# Shaping a minibinder against a DUF4296 protein

The target is a protein from Bacteroidota containing DUF4296, a domain of unknown function. The sequence used here may cover just one domain of it.

Target sequence: MITFLALTGGCISEKSEDKQITANDSLISLMVDIHLTEARLMQIRARGDNADTFAERLYDSLFEYHNCTRSSYELKLKALTANPEEYIQTYDSVIARIEQLKK

The starting design was a helical minibinder of 93 residues: MHLLLYDAIVAVVDLARKKFPGDDDADRVAELLDELSDAFDDGDFRRAKKILEEIQDVAKDGEKKSGKELKLLFQIMQRQAKLIKMRVEDVLN

Backbone model:
Amino acid sequence: MITFLALTGGCISEKSEDKQITANDSLISLMVDIHLTEARLMQIRARGDNADTFAERLYDSLFEYHNCTRSSYELKLKALTANPEEYIQTYDSVIARIEQLKK
Amino acid sequence: MHLLLYDAIVAVVDLARKKFPGDDDADRVAELLDELSDAFDDGDFRRAKKILEEIQDVAKDGEKKSGKELKLLFQIMQRQAKLIKMRVEDVLN
């Protein structure tokens, strides 16, 4: 037991620098799904139905699926305003993913 | 009804107006966002598309006139407006 621990304890590669890359991928995925959800809401409204009732449930499901909250999303966007070049790149990635889905 | 995409662009415009008070293009985008909200409430997606195109045009002009920090905020607004417009265009097809 302890012999195996010595191999893992000395060689564990824990690079924390990857946190921002993972967070951006998670945020980009969430933003894509927000855009798709809001397309549904616009279609509901265009058909003459009350989109407000559906909006609450659709956003709750969206944030549950992504294991986050609306508040945490809004805080992430606010933080991105301090890094506007990164914010631009984030939107470019979201646009690119949405355009791929249309094929 | 308020969309999260709408709230996001309002937040960027509010930041631009707070940091750069009196900028005519940022003020104009804020006025257009109020009109966009009305168009969404009315379900008038053809009008919403026209408003979003004007937001893109105003932000593009603002980008050309502005220093580095405000230029980047206008670039963000242009992308935000494009994304919302793509959704509106899906409805109009």

The site lies across the target's helices, taking in a stretch from Ile34 to Ala46, a pocket involving Tyr59, Phe63 and Arg70, and a face running from Pro84 to Lys102. All structures and outcomes here are model predictions, and none has been checked by experiment. At each step, a script changed the best binder so far, called the template, and the result was compared with it.

## The fourth helix and the start of the first

The first step changed arginine 79 to alanine and leucine 83 to asparagine, giving a poorer predicted binder. Arg79 had lain against the target's Ile88, Tyr91 and Ile95 and formed a salt bridge with Asp92; alanine reached only Tyr91. The binder's Asn83 gained a hydrogen bond to target His35 but lost leucine's contact with Val94. Either change could have weakened this largely hydrophobic patch, and both were dropped.

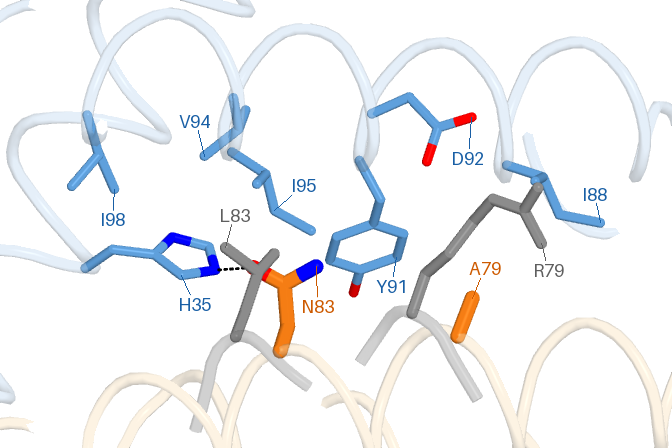
Arginine 79 to alanine and leucine 83 to asparagine near target His35, Tyr91 and Asp92, with old side chains gray, new ones orange and target residues blue. Throughout, dashed lines are the polar contacts of just the one model drawn; the discussion ignores those that don't recur across predictions.

Changing leucine 4 to alanine also made a poorer predicted binder and was discarded. Leucine had nestled among the target's Ile34, Tyr59, Phe63 and Arg70. Alanine kept the backbone hydrogen bond to target Glu38 but none of that packing, suggesting that the pocket needs a larger side chain.

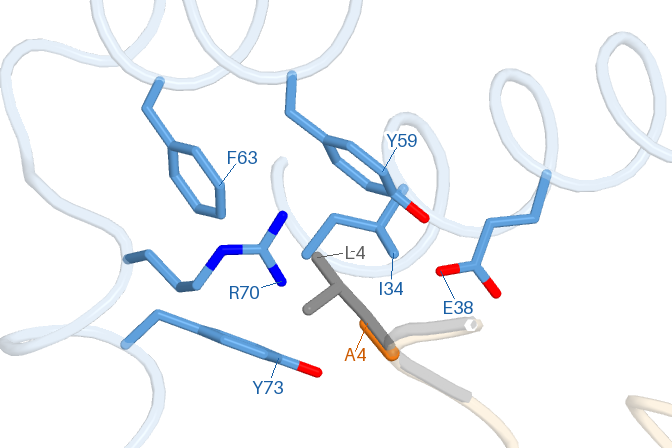
Leucine 4 to alanine, with target Ile34, Tyr59, Phe63 and Arg70.

Isoleucine 76 to methionine, together with aspartate 90 to leucine, produced a far poorer predicted binder. Methionine still met the target's Pro84, Tyr87 and Ile88 but missed Tyr91, while Leu90 gave up the salt bridge to target Lys102. The binder's Leu15 and Leu72 also lost packing. A flexible methionine may fit less snugly than branched isoleucine, though the changes were not separated. The starting design remained the template.

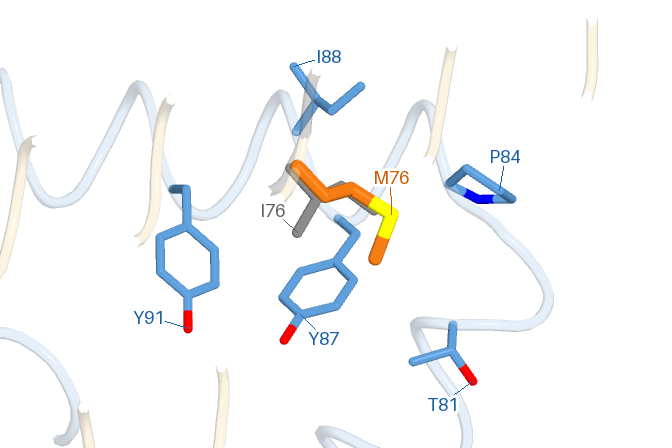
Isoleucine 76 to methionine, with target Pro84, Tyr87, Ile88 and Tyr91.

Leucine 5 to asparagine yielded a better predicted binder, which became the template. Leucine had touched the target's Ile34, His35 and Glu38. Asparagine concentrated on Glu38, keeping the backbone hydrogen bond and adding one from its side chain. An amide is a good partner for a carboxylate, which may have contributed to the gain.

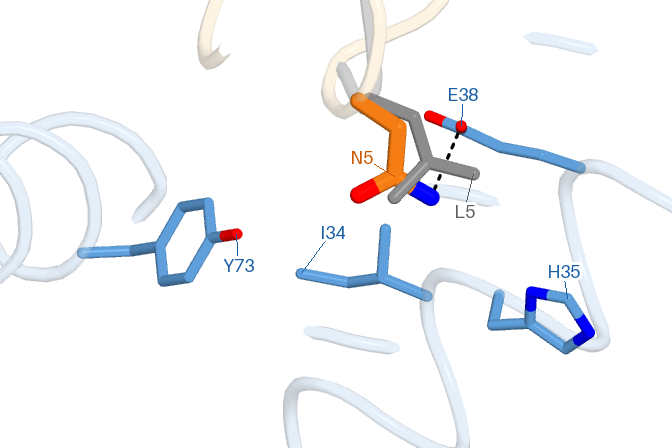
Leucine 5 to asparagine, with target Ile34, His35 and Glu38.

## Around the rim of the site

With phenylalanine 45 changed to leucine, the design was a comparable predicted binder, so the template stood. The smaller side chain still covered the target's Met42 and Ala46 but no longer reached Arg45. An aromatic ring seemed dispensable here.

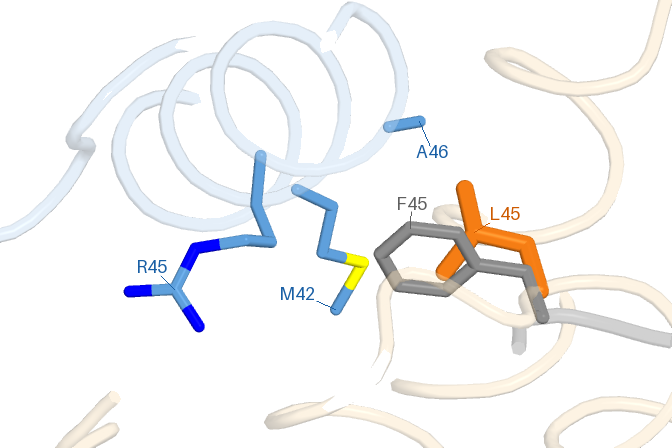
Phenylalanine 45 to leucine, with target Met42, Arg45 and Ala46.

Leucine 3 to methionine made neither a better nor a poorer predicted binder and was not kept. From the binder's opening loop, methionine extended past target Glu38 to Met42, but the extra hydrophobic contact brought no clear benefit.

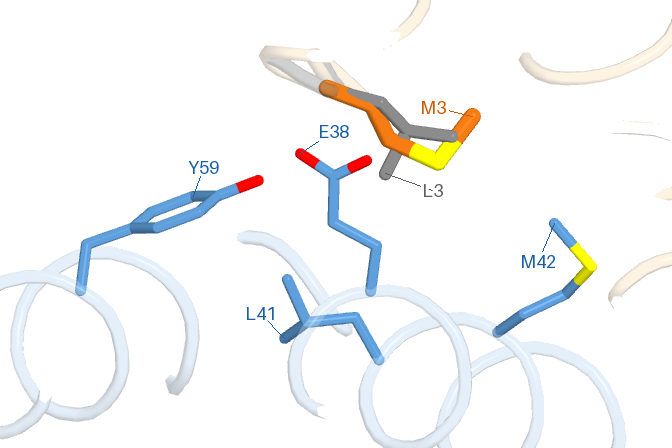
Leucine 3 to methionine, with target Glu38, Leu41 and Met42.

Aspartate 90 to asparagine gave a similar predicted binder and was set aside. The neutral amide lost the salt bridge to target Lys102 and found no steady partner. Losing that bridge therefore seems unlikely to explain the earlier large drop, leaving Met76, leucine itself at 90, or their combination as possible causes.

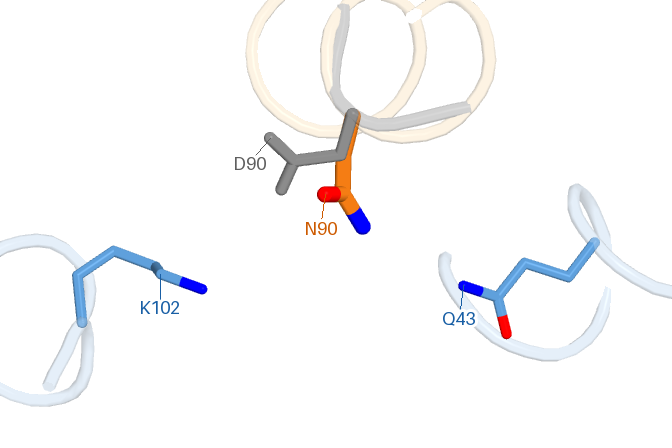
Aspartate 90 to asparagine, with target Gln43 and Lys102.

Predicted binding was also about level after histidine 2 was changed to arginine, and histidine stayed. Both side chains only brushed the target's Asp52 and Tyr59, so the positive charge gained no salt bridge.

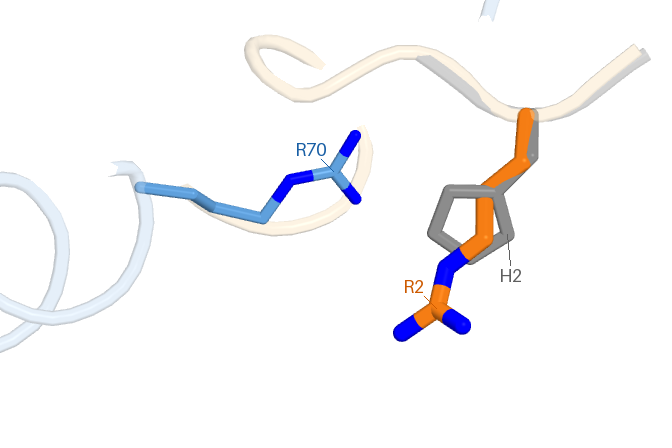
Histidine 2 to arginine, with target Arg70.

The next step changed leucine 15 and methionine 86 both to phenylalanine, for an equivalent predicted binder that was not adopted. Phe15 rested on target Thr81 as leucine had. Phe86 spread from target Ile98 onto Ile95 and Glu99, while the binder's Asp90 lost its bridge to Lys102. The rings fitted without a net advantage.

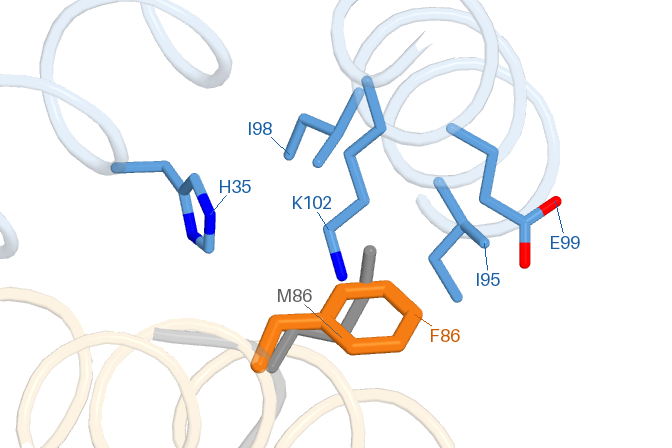
Methionine 86 to phenylalanine, with target Ile95, Ile98 and Glu99.

## The opening residues and the His35–Met42 face

Methionine 1 to glutamine with leucine 4 to isoleucine gave much the same predicted binder, leaving the template intact. Methionine had lain on the target's Met42, Arg45 and Ala51, whereas glutamine only grazed Asp52. Ile4 retained leucine's pocket contacts and added target Tyr73, consistent with a need for hydrophobic bulk there.

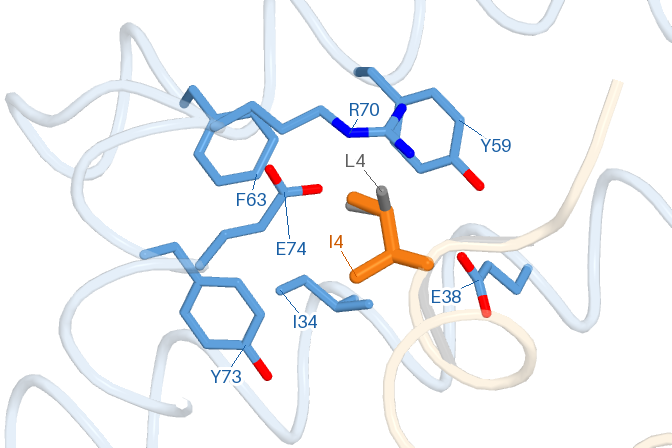
Leucine 4 to isoleucine, with target Ile34, Tyr59, Phe63 and Tyr73.

Histidine 2 to lysine and arginine 87 to glycine together made a better predicted binder, and both entered the template. Lysine, like histidine, hardly met the target. Arg87 had pressed against the target's His35, Ala39 and Met42; glycine left them almost untouched, and the backbone of the binder's Leu83 gained a hydrogen bond to His35. Removing a bulky, charged side chain may have let the helix settle, but neither change was tried alone.

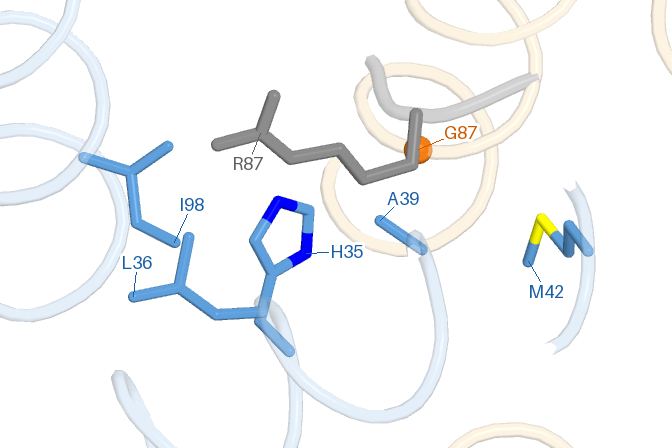
Arginine 87 to glycine, with target His35, Ala39 and Met42.

Asparagine 5 to phenylalanine, paired with valine 88 to isoleucine, was a similar predicted binder and went no further. Phenylalanine traded the side-chain hydrogen bond to target Glu38 for packing on Met31, Ile34 and His35, keeping the backbone bond. The binder's Ile88 touched target Met42 as valine had. Position 5 apparently did not have to be polar.

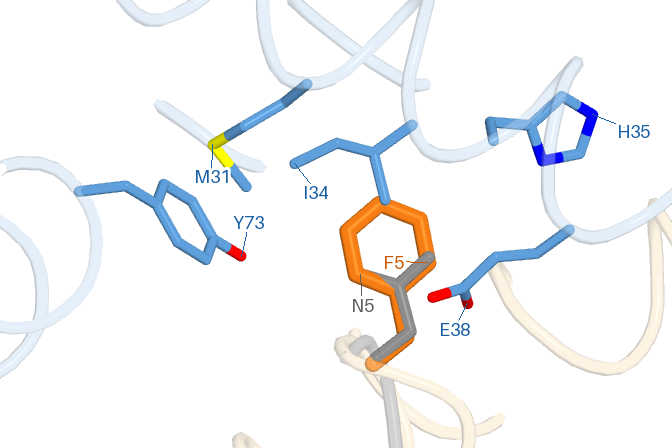
Asparagine 5 to phenylalanine, with target Met31, Ile34, His35 and Glu38.

Trimming valine 91 to alanine made little difference to predicted binding, and valine was retained. Alanine still reached the target's Met42 and Gln43, so a methyl group seemed sufficient.

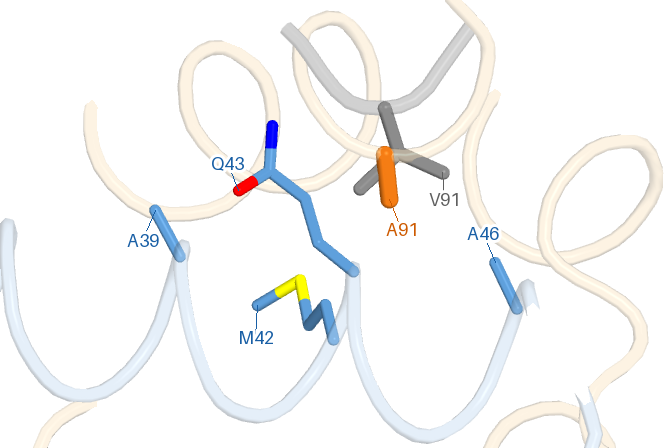
Valine 91 to alanine, with target Met42 and Gln43.

## The first helix and its surroundings

Alanine 8 to aspartate plus phenylalanine 40 to glutamine gave a predicted binder on a par with the template, and neither was kept. Alanine had scarcely touched the target, while aspartate hydrogen-bonded to its Tyr73 and met Leu77. Gln40 largely let go of target Met42, which phenylalanine had covered. Gain and loss may have cancelled, or both may have been minor.

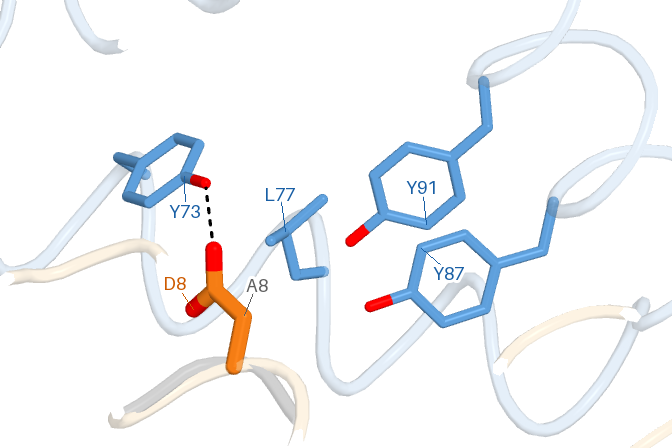
Alanine 8 to aspartate, with target Tyr73 and Leu77.

Asparagine 5 to phenylalanine returned alongside methionine 86 to lysine, giving a comparable predicted binder and no new template. The ring again lay on the target's Met31, Ile34 and His35. Lys86 gave up target Ile98 and formed a salt bridge with Glu99, but the binder's Lys82 lost its own bridge to that residue, so one lysine effectively replaced another.

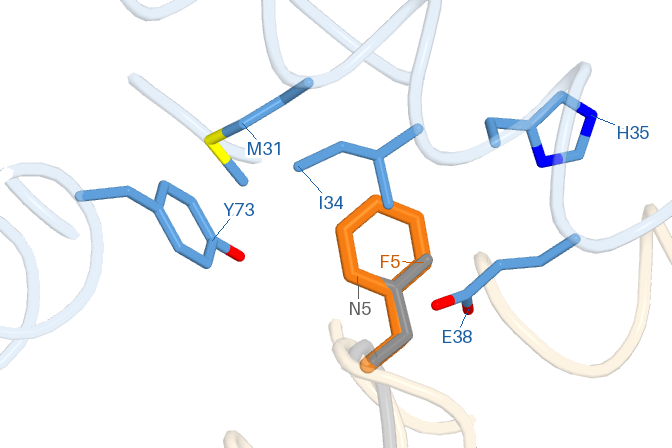
Asparagine 5 to phenylalanine, with target Met31, Ile34 and His35.

Lysine 2 to arginine with aspartate 41 to glutamate left predicted binding essentially unchanged, and the pair was dropped. Both preserved charge. Arg2 merely skimmed target Tyr59, and the binder's Glu41 kept the hydrogen bond to target Arg45 through its backbone, which needs no particular side chain.

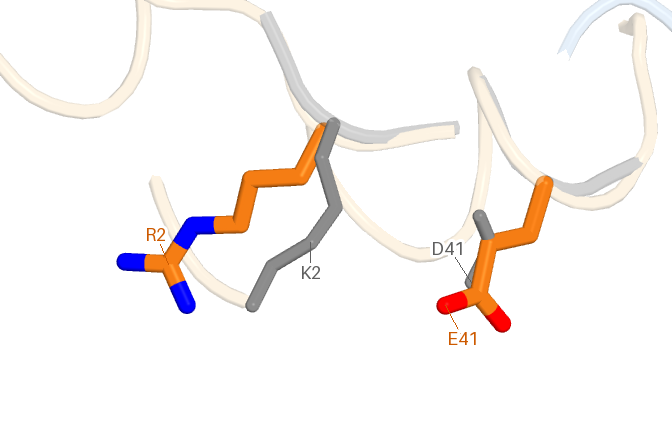
Lysine 2 to arginine and aspartate 41 to glutamate, with no target residue near enough to be drawn.

Leucine 3 to aspartate and leucine 4 to methionine produced an equally good predicted binder, which was not carried forward. Asp3 still touched target Glu38, now placing like charges together without an evident net penalty. Met4 filled leucine's pocket and reached target Tyr73, as isoleucine had.

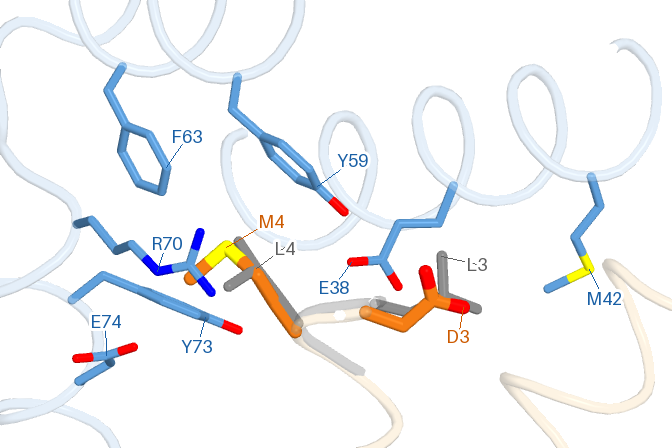
Leucine 3 to aspartate and leucine 4 to methionine, with target Glu38, Tyr59, Phe63 and Tyr73.

## Near the target's Met42 and Glu85

Leucine 3 to phenylalanine, combined with phenylalanine 45 to isoleucine, was no better or poorer as a predicted binder, and the template held. Phe3 added the target's Leu41 and Met42 to its Glu38 contact, while the binder's Ile45 drew back from target Met42, Arg45 and Ala46. Hydrophobic cover shifted around Met42 without an overall gain.

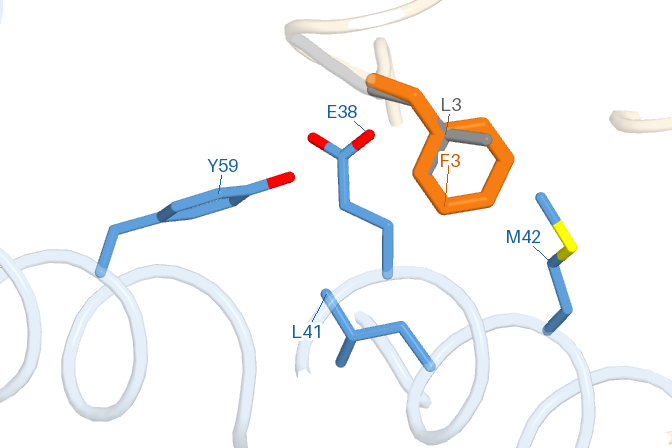
Leucine 3 to phenylalanine, with target Glu38, Leu41 and Met42.

Lysine 68 to arginine and glycine 87 to serine resulted in a similar predicted binder and were not taken up. Arg68 formed a salt bridge with target Glu85, which lysine had barely approached. The binder's Ser87 hydrogen-bonded to target His35 and touched Ala39 and Met42, where glycine had made little contact. These additions did not show in the outcome, perhaps because polar groups must shed water to pair up.

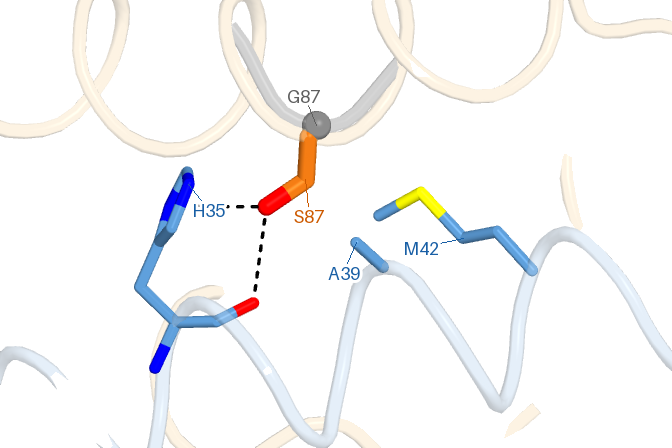
Glycine 87 to serine, with target His35, Ala39 and Met42.

## What this target wants from a binder

The best design carried leucine 5 to asparagine, histidine 2 to lysine and arginine 87 to glycine. It was a far better predicted binder than the starting design, with a confidently modelled interface.

Final sequence: MKLLNYDAIVAVVDLARKKFPGDDDADRVAELLDELSDAFDDGDFRRAKKILEEIQDVAKDGEKKSGKELKLLFQIMQRQAKLIKMGVEDVLN

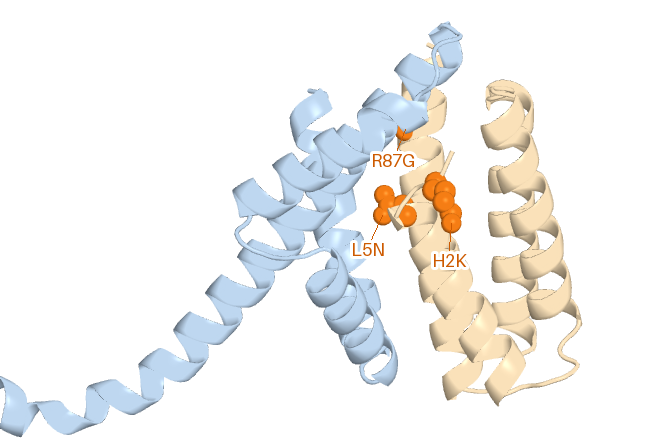
The whole final complex, with the target pale blue, the binder pale orange and side chains that differ from the start as orange spheres.

The predictions favor a sizeable hydrophobic side chain at binder position 4, among the target's Ile34, Tyr59, Phe63 and Arg70. Leucine served, as did isoleucine and methionine in paired changes. The backbone at positions 4 and 5 hydrogen-bonded to target Glu38 in every variant tried there. At position 5, asparagine outperformed leucine, and phenylalanine kept pace in combinations.

On the fourth helix, the predictions favor keeping Ile76, Arg79 and Leu83, which supply nonpolar surface around the target's Tyr91, with Arg79 also pairing with Asp92. That evidence comes from paired changes, as does the apparent preference for a small residue, glycine or serine, at binder position 87 opposite target His35.

Binder positions 2, 3, 45 and 91 were tolerant, and the salt bridge to target Lys102 appeared optional. Extra contacts at the rim generally brought no predicted gain. The things to avoid, by these predictions, are emptying the pocket at position 4, combining alanine at 79 with asparagine at 83, and especially combining methionine at 76 with leucine at 90.